The target is a DUF1659 domain-containing protein from Clostridium, or possibly one domain of it: MAAKSTKLSSTLSIVEKTGLNKQGKEILKKVTLGKIAMDAADQDVYDVVKAVGDILTYPVNEIQKVDSTVITNA

The starting binder is a nanobody: QVQLVESGGGLVQPGGSLRLSCAASGFTVSENIMTWVRQAPGKGPEWIAVIYKSIVLARTDSTKGRFTISRDNAKNTLYLQMTSLKPEDTALYYCAKLAKSPSEKNYRGPGTQVTVSS

This is the structural model for those sequences.
Amino acid sequence: MAAKSTKLSSTLSIVEKTGLNKQGKEILKKVTLGKIAMDAADQDVYDVVKAVGDILTYPVNEIQKVDSTVITNA
Amino acid sequence: QVQLVESGGGLVQPGGSLRLSCAASGFTVSENIMTWVRQAPGKGPEWIAVIYKSIVLARTDSTKGRFTISRDNAKNTLYLQMTSLKPEDTALYYCAKLAKSPSEKNYRGPGTQVTVSS
């Protein structure tokens, strides 16, 4: 018997840079875009978010993909 | 010749629903990054949703899950299903084909007006 992880979902967010604070540090805003299919290729995800980011009001600071998994002993 | 033509907008009461259509020609919708954007008077453009291959994403802040992007590959048509419409959803809605590289350009349609008012 061995433990294994099974991915349940992936959630995409972008982090926009909306300005600078008084100390000159970036002010960041996270926008959650939604869930993606388990089999989506990382390059396709990047291409989509980059293209969307190019039409946003604020520049994209980073793209976050958060995976949710379940650990079982099978 | 890339062409995008939106339809399905109009006047609707708060709480109502609309399905916007975007008929595409000169390219294949299923092979390209397709998006819906809206622009209210005096405001900048606001991205709504995007579909590409198996990726389907929509904003969760301003639309709060009320809008769903889809496509019909046989008809080469993009859709935006809008539900529980509110006055703040009033805007010009347009579809766009987004560039995948710096050497390409974005294409958009002329848009279809959605007005949510009593």

The target's site combines a helical face, carrying hydrophobic V48, A51, V52 and I55 beside acidic D44 and D47, with a strand around L33. Numbering is sequential along each chain, not an antibody scheme. All structures and binding effects here come from computer modelling, not measurement. Each step modifies the best design so far, called the reference.

## Step 1: L98R

Binder L98, in CDR3, rests against target A51, V52 and I55. Does L98R enhance binding?

Prediction: Yes, it enhances binding, and R98 enters the reference. Arginine hydrogen-bonds to the backbone of target A51 and forms a salt bridge with D54, which may outweigh the lost hydrophobic contact.

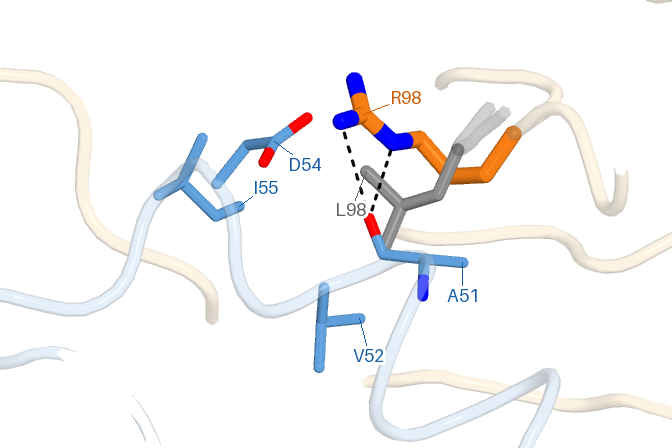
L98R beside target A51 and D54, with the old side chain gray, the new orange and target residues blue. The close-ups each come from a single predicted structure, whose polar contacts are dashed; a bond that most other predictions lack is treated as absent in the text.

## Step 2: Y52K and I55K

In CDR2, binder Y52 touches target D44 and V48, while binder I55 touches both plus A40 and V45. Do Y52K and I55K favour or disfavour binding?

Prediction: They disfavour it. The binder shifts, pairing K52 with target D44 and D47, and K55 with target D39. These salt bridges apparently cannot replace the packing around V48.

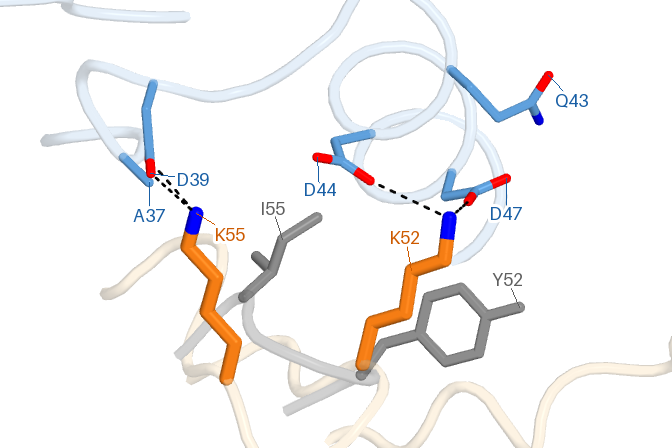
Y52K and I55K near target D39, D44 and D47, with the old binder laid onto the new pose.

## Step 3: V50Y

Binder V50, in CDR2, meets target V48 and V52. True or false: with V50Y, the nanobody binds less well than the reference?

Prediction: True, it binds less well. Tyrosine contacts target A51 and V52 and hydrogen-bonds to the A51 backbone, but its ring may be too bulky here.

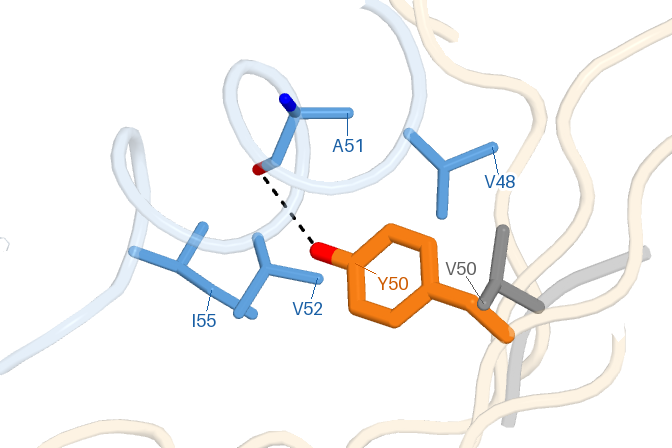
V50Y beside target V48, A51 and V52.

## Step 4: I55L and N106D

Binder I55 lies against target A40, D44, V45 and V48; N106, in CDR3, has no stable contact. Are I55L and N106D likely to hurt the interaction?

Prediction: Yes, they likely hurt it. Leucine trades target A40 for I36, and binder D106 stays unengaged. Either the altered shape or the added charge could be responsible.

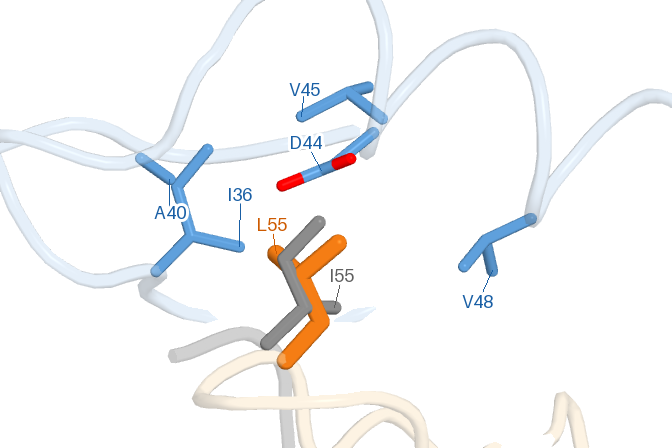
I55L among target I36, A40 and V48.

## Step 5: I55W and A58N

Binder I55 still occupies that patch, while A58, also in CDR2, only grazes target L33. Do I55W and A58N enhance binding?

Prediction: Yes, they enhance it, and both join R98 in the reference. Tryptophan keeps isoleucine's contacts and adds target I36 and A37, while N58 makes a backbone-to-backbone hydrogen bond with target L33. Broader packing, strand pairing or both could explain the gain.

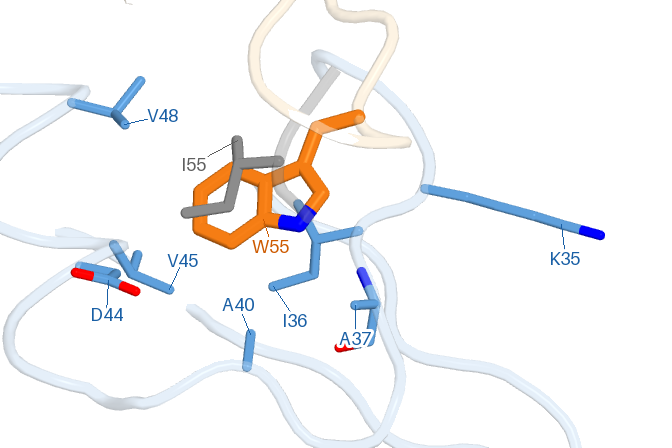
I55W among target I36, A37, A40 and V48.

## Step 6: W55L

Binder W55 spans target I36, A37, A40, D44, V45 and V48. Does W55L favour or disfavour binding?

Prediction: It disfavours binding. Leucine gives up target A37 and A40, and the binder loses hydrogen bonds to target T32 and L33 and a salt bridge to E16. The smaller side chain seems to loosen the wider interface.

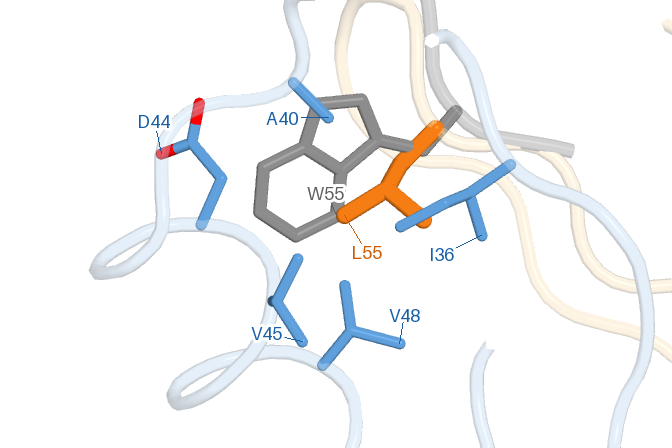
W55L near target I36, A40 and V48, with the old binder laid onto the new pose.

## Step 7: W55L and R98L

Binder W55 covers the same patch. R98 touches target A51 and I55 and hydrogen-bonds to A51, but now lacks its D54 salt bridge. True or false: W55L with R98L weakens binding?

Prediction: False; it binds better, and the reference now carries L55, N58 and L98. L55 contacts target I36, D44, V45 and V48, and L98 regains target A51, V52 and I55. Only R98L separates this variant from the previous one, so leucine is preferred in this setting, probably for its hydrophobic fit. An early gain can depend on its surroundings.

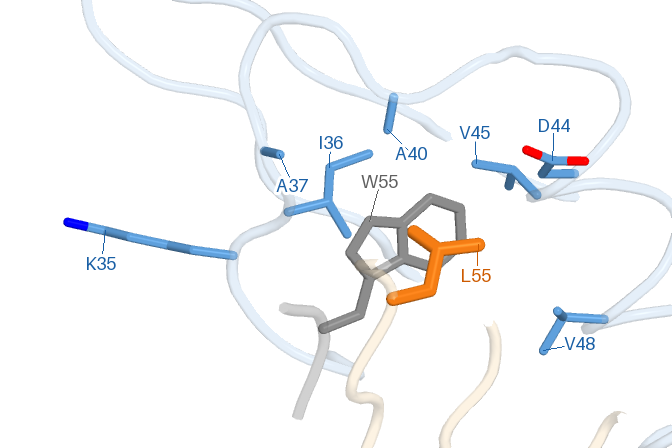
W55L among target I36, D44, V45 and V48.

## Step 8: N58D

Binder N58 pairs its backbone with that of target L33. Would you expect N58D to hurt?

Prediction: Yes, it likely hurts a great deal. The hydrogen bond disappears, and aspartate only brushes target T32 and L33. Since the shape hardly changes, the charge probably disturbs the pairing.

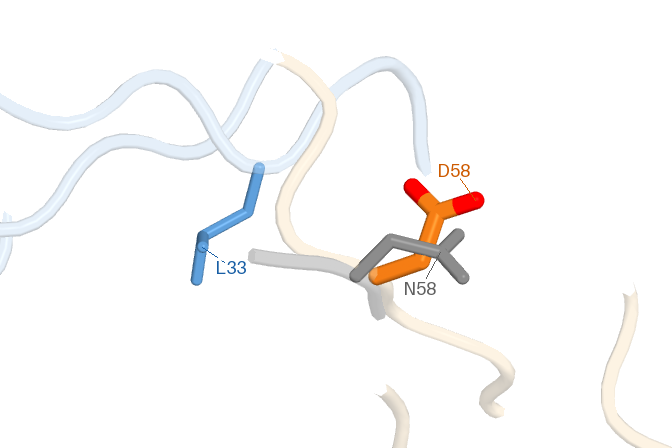
N58D beside target L33.

## Step 9: S101D and K105P

Binder S101 and K105, in CDR3, make no lasting target contact. Do S101D and K105P enhance binding?

Prediction: No, they reduce it. Neither new residue engages the target. Binder K100 gains a salt bridge to target D47, but binder I33 loses target A51 and binder L98 loses target I55, suggesting an indirect effect through loop shape.

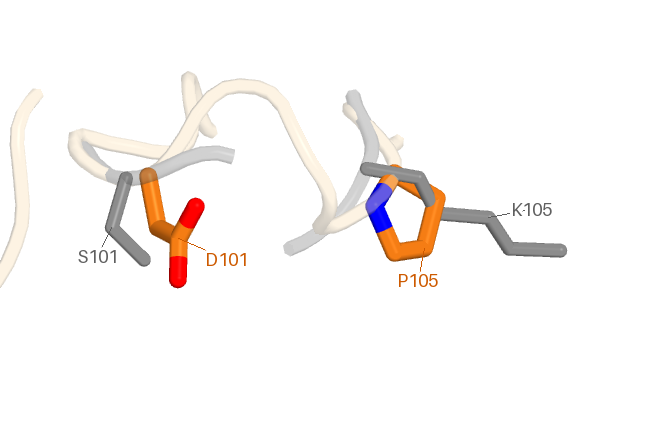
S101D and K105P, with no target residue close enough to draw.

## Step 10: S54L and L57Y

In CDR2, binder S54 skims target A37, and L57 nestles against target L12 and L33. Do S54L and L57Y favour or disfavour binding?

Prediction: They strongly disfavour it. L54 remains peripheral. Y57 adds target K35, I36 and V48, but binder T60 loses its hydrogen bond to target T32. The ring may disrupt the fit along the strand, though S54L could contribute.

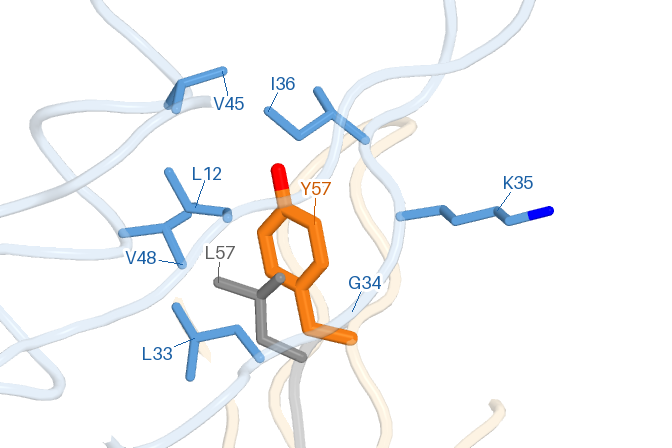
L57Y among target L12, L33, I36 and V48.

## Step 11: R59Y and N106M

Binder R59, in CDR2, forms a salt bridge with target E16, touches V31 and sits near the like-charged K29. Binder N106 grazes target I55. True or false: R59Y with N106M weakens binding?

Prediction: False; it binds about as well, and the reference stays. Tyrosine hydrogen-bonds to target E16 and contacts V31 and L56, perhaps offsetting the lost salt bridge. Binder M106 remains marginal.

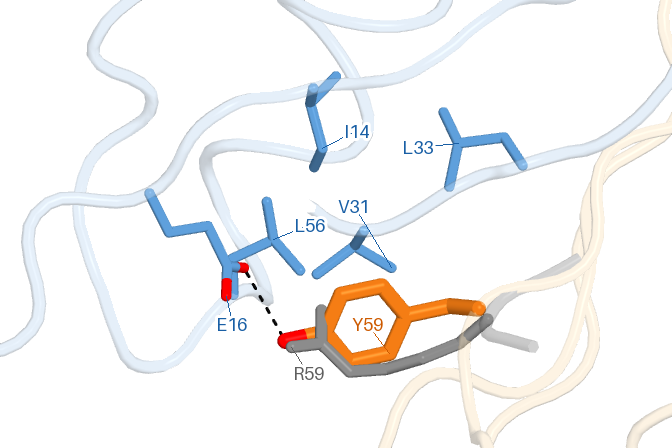
R59Y beside target E16, V31 and L56.

## Step 12: L57W and R59F

Binder L57 touches target L12 and L33, and R59 engages target E16 and V31. Are L57W and R59F likely to hurt?

Prediction: Yes, they likely hurt badly. W57 reaches target I14, L33, V48 and V49, while F59 leaves target E16 for V52. Binder framework residue W47 loses much of its packing, so the new rings may displace it.

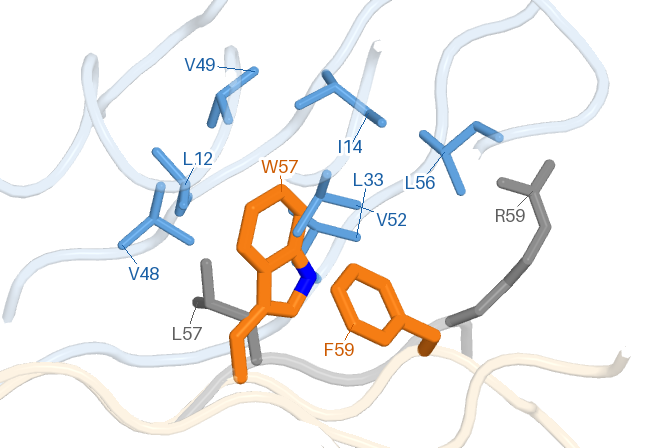
L57W and R59F among target I14, L33, V49 and V52.

## Step 13: L55K

Binder L55 sits against target I36, D44, V45 and V48. Does L55K enhance binding?

Prediction: No, it reduces binding sharply. No reliable bound arrangement emerges, so contacts cannot explain the result. A charge is plausibly costly in this largely hydrophobic patch, even with acidic residues nearby.

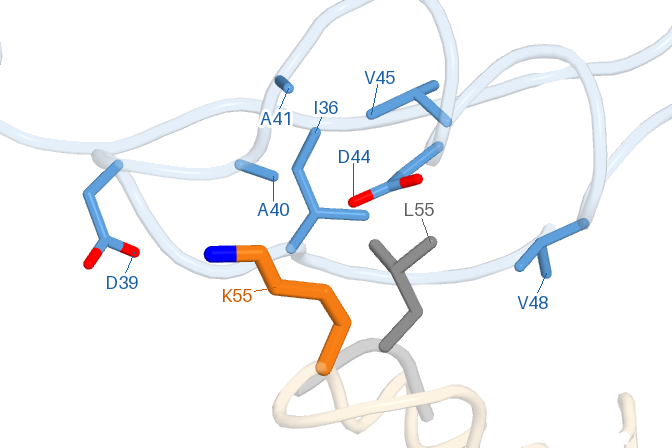
L55K with target I36, D44, V45 and V48.

## Step 14: L57W and N58Y

Binder L57 rests on target L12 and L33, and N58 hydrogen-bonds to the L33 backbone. Do L57W and N58Y favour or disfavour binding?

Prediction: They greatly disfavour it. W57 extends toward the target helix, Y58 loses the backbone bond, and binder L55 loses target I36 and V48. Crowding by either ring is a reasonable guess.

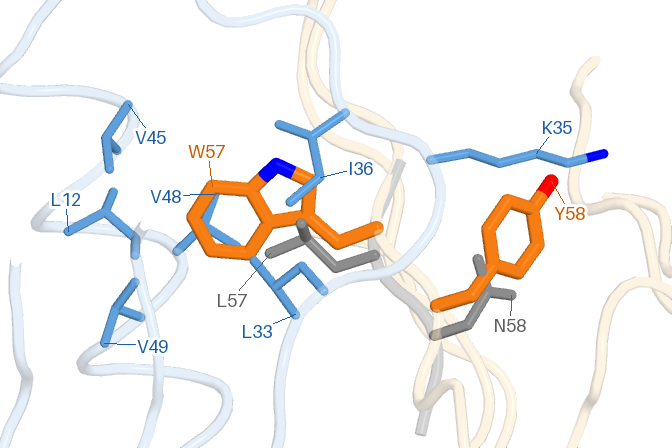
L57W and N58Y near target L33, I36 and V48.

## Step 15: R59L and A99G

Binder R59 pairs with target E16, while A99, in CDR3, scarcely reaches target A51. True or false: with R59L and A99G, the nanobody binds less well?

Prediction: True, far less well. L59 contacts target V52 instead of E16, and binder W47 loses target L33 and V52, echoing step 12. Binder G99 remains peripheral but could loosen its loop.

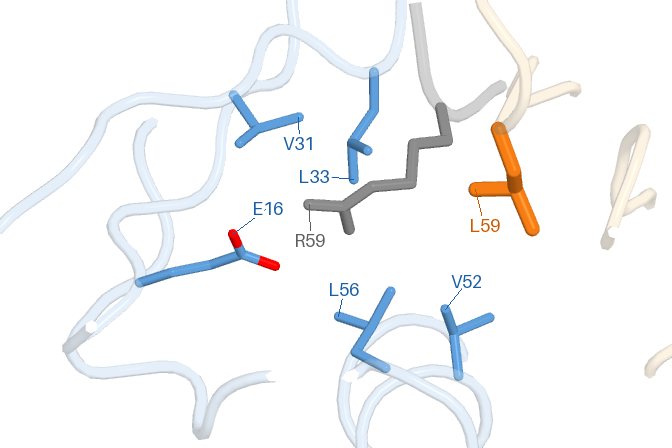
R59L near target E16, V31 and V52.

## Step 16: Y52M and K100F

Binder Y52 lies on target D44 and V48; K100, in CDR3, has no steady partner. Should we expect Y52M and K100F to hurt?

Prediction: Yes, probably severely. Methionine keeps tyrosine's partners, and F100 merely brushes target D47. The contacts do not explain so large a loss.

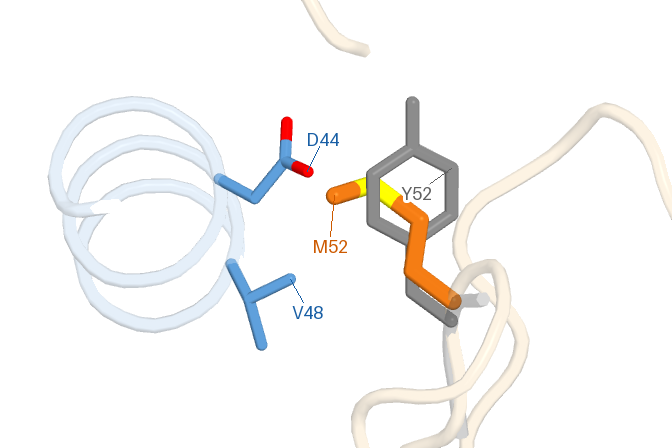
Y52M beside target D44 and V48.

## Step 17: Y52H and N58I

Binder Y52 covers target D44 and V48, and N58 pairs with target L33. Do Y52H and N58I enhance binding?

Prediction: No, they reduce it greatly. Histidine retains both partners, but I58 loses the backbone hydrogen bond. That loss is a plausible cause, as with D58 and Y58, although Y52H may share the blame.

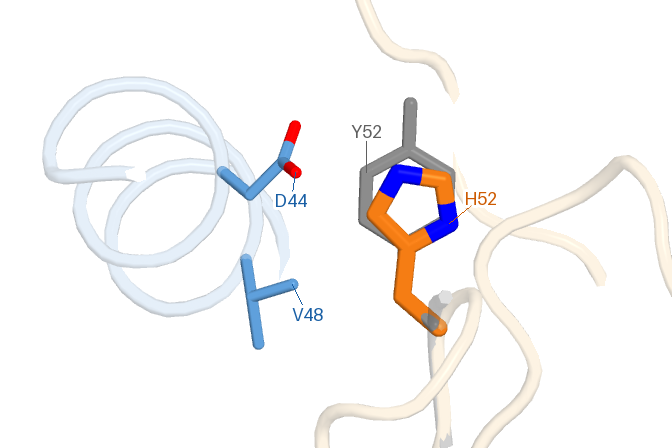
Y52H beside target D44 and V48.

## What does this target want?

The best design overall comes from step 7: QVQLVESGGGLVQPGGSLRLSCAASGFTVSENIMTWVRQAPGKGPEWIAVIYKSLVLNRTDSTKGRFTISRDNAKNTLYLQMTSLKPEDTALYYCAKLAKSPSEKNYRGPGTQVTVSS

It differs from the start by I55L and A58N and is predicted to bind far better.

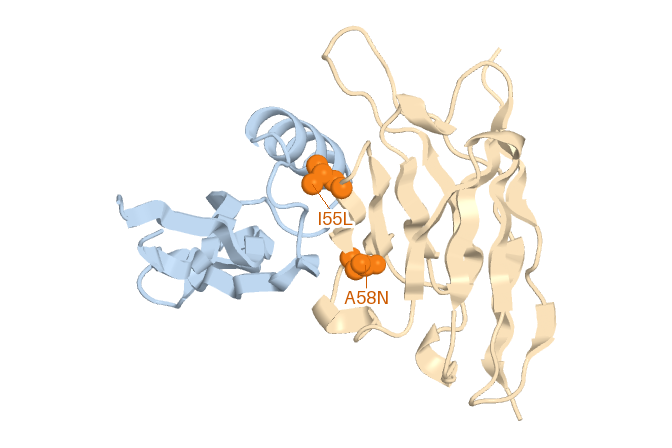
The final complex, with the target pale blue, the binder pale orange and the I55L and A58N side chains as orange spheres.

The predictions favour hydrophobic coverage of the target helix by binder I33, W47, V50, Y52, L55 and L98, edged by a salt bridge from binder K53 to target D44. Position 50 prefers compact valine to tyrosine. Position 55 suits a hydrophobic side chain; tryptophan beats leucine alongside R98 and is untested with L98. Position 98 depends on context, preferring leucine once L55 and N58 are present.

Along the target strands, the predictions favour binder L57, an N58 that preserves backbone pairing with target L33, and arginine or tyrosine at 59 to reach target E16. Binder T60 and D61 add polar links to target T32 and K29.

They argue against lysine at 55 and aspartate at 58. Less certainly, because those substitutions come in pairs, they also discourage large rings at 57, bulky residues at 58, purely nonpolar residues at 59 and replacing Y52. Extra contacts seldom seem worth disturbing the existing packing or backbone pairing.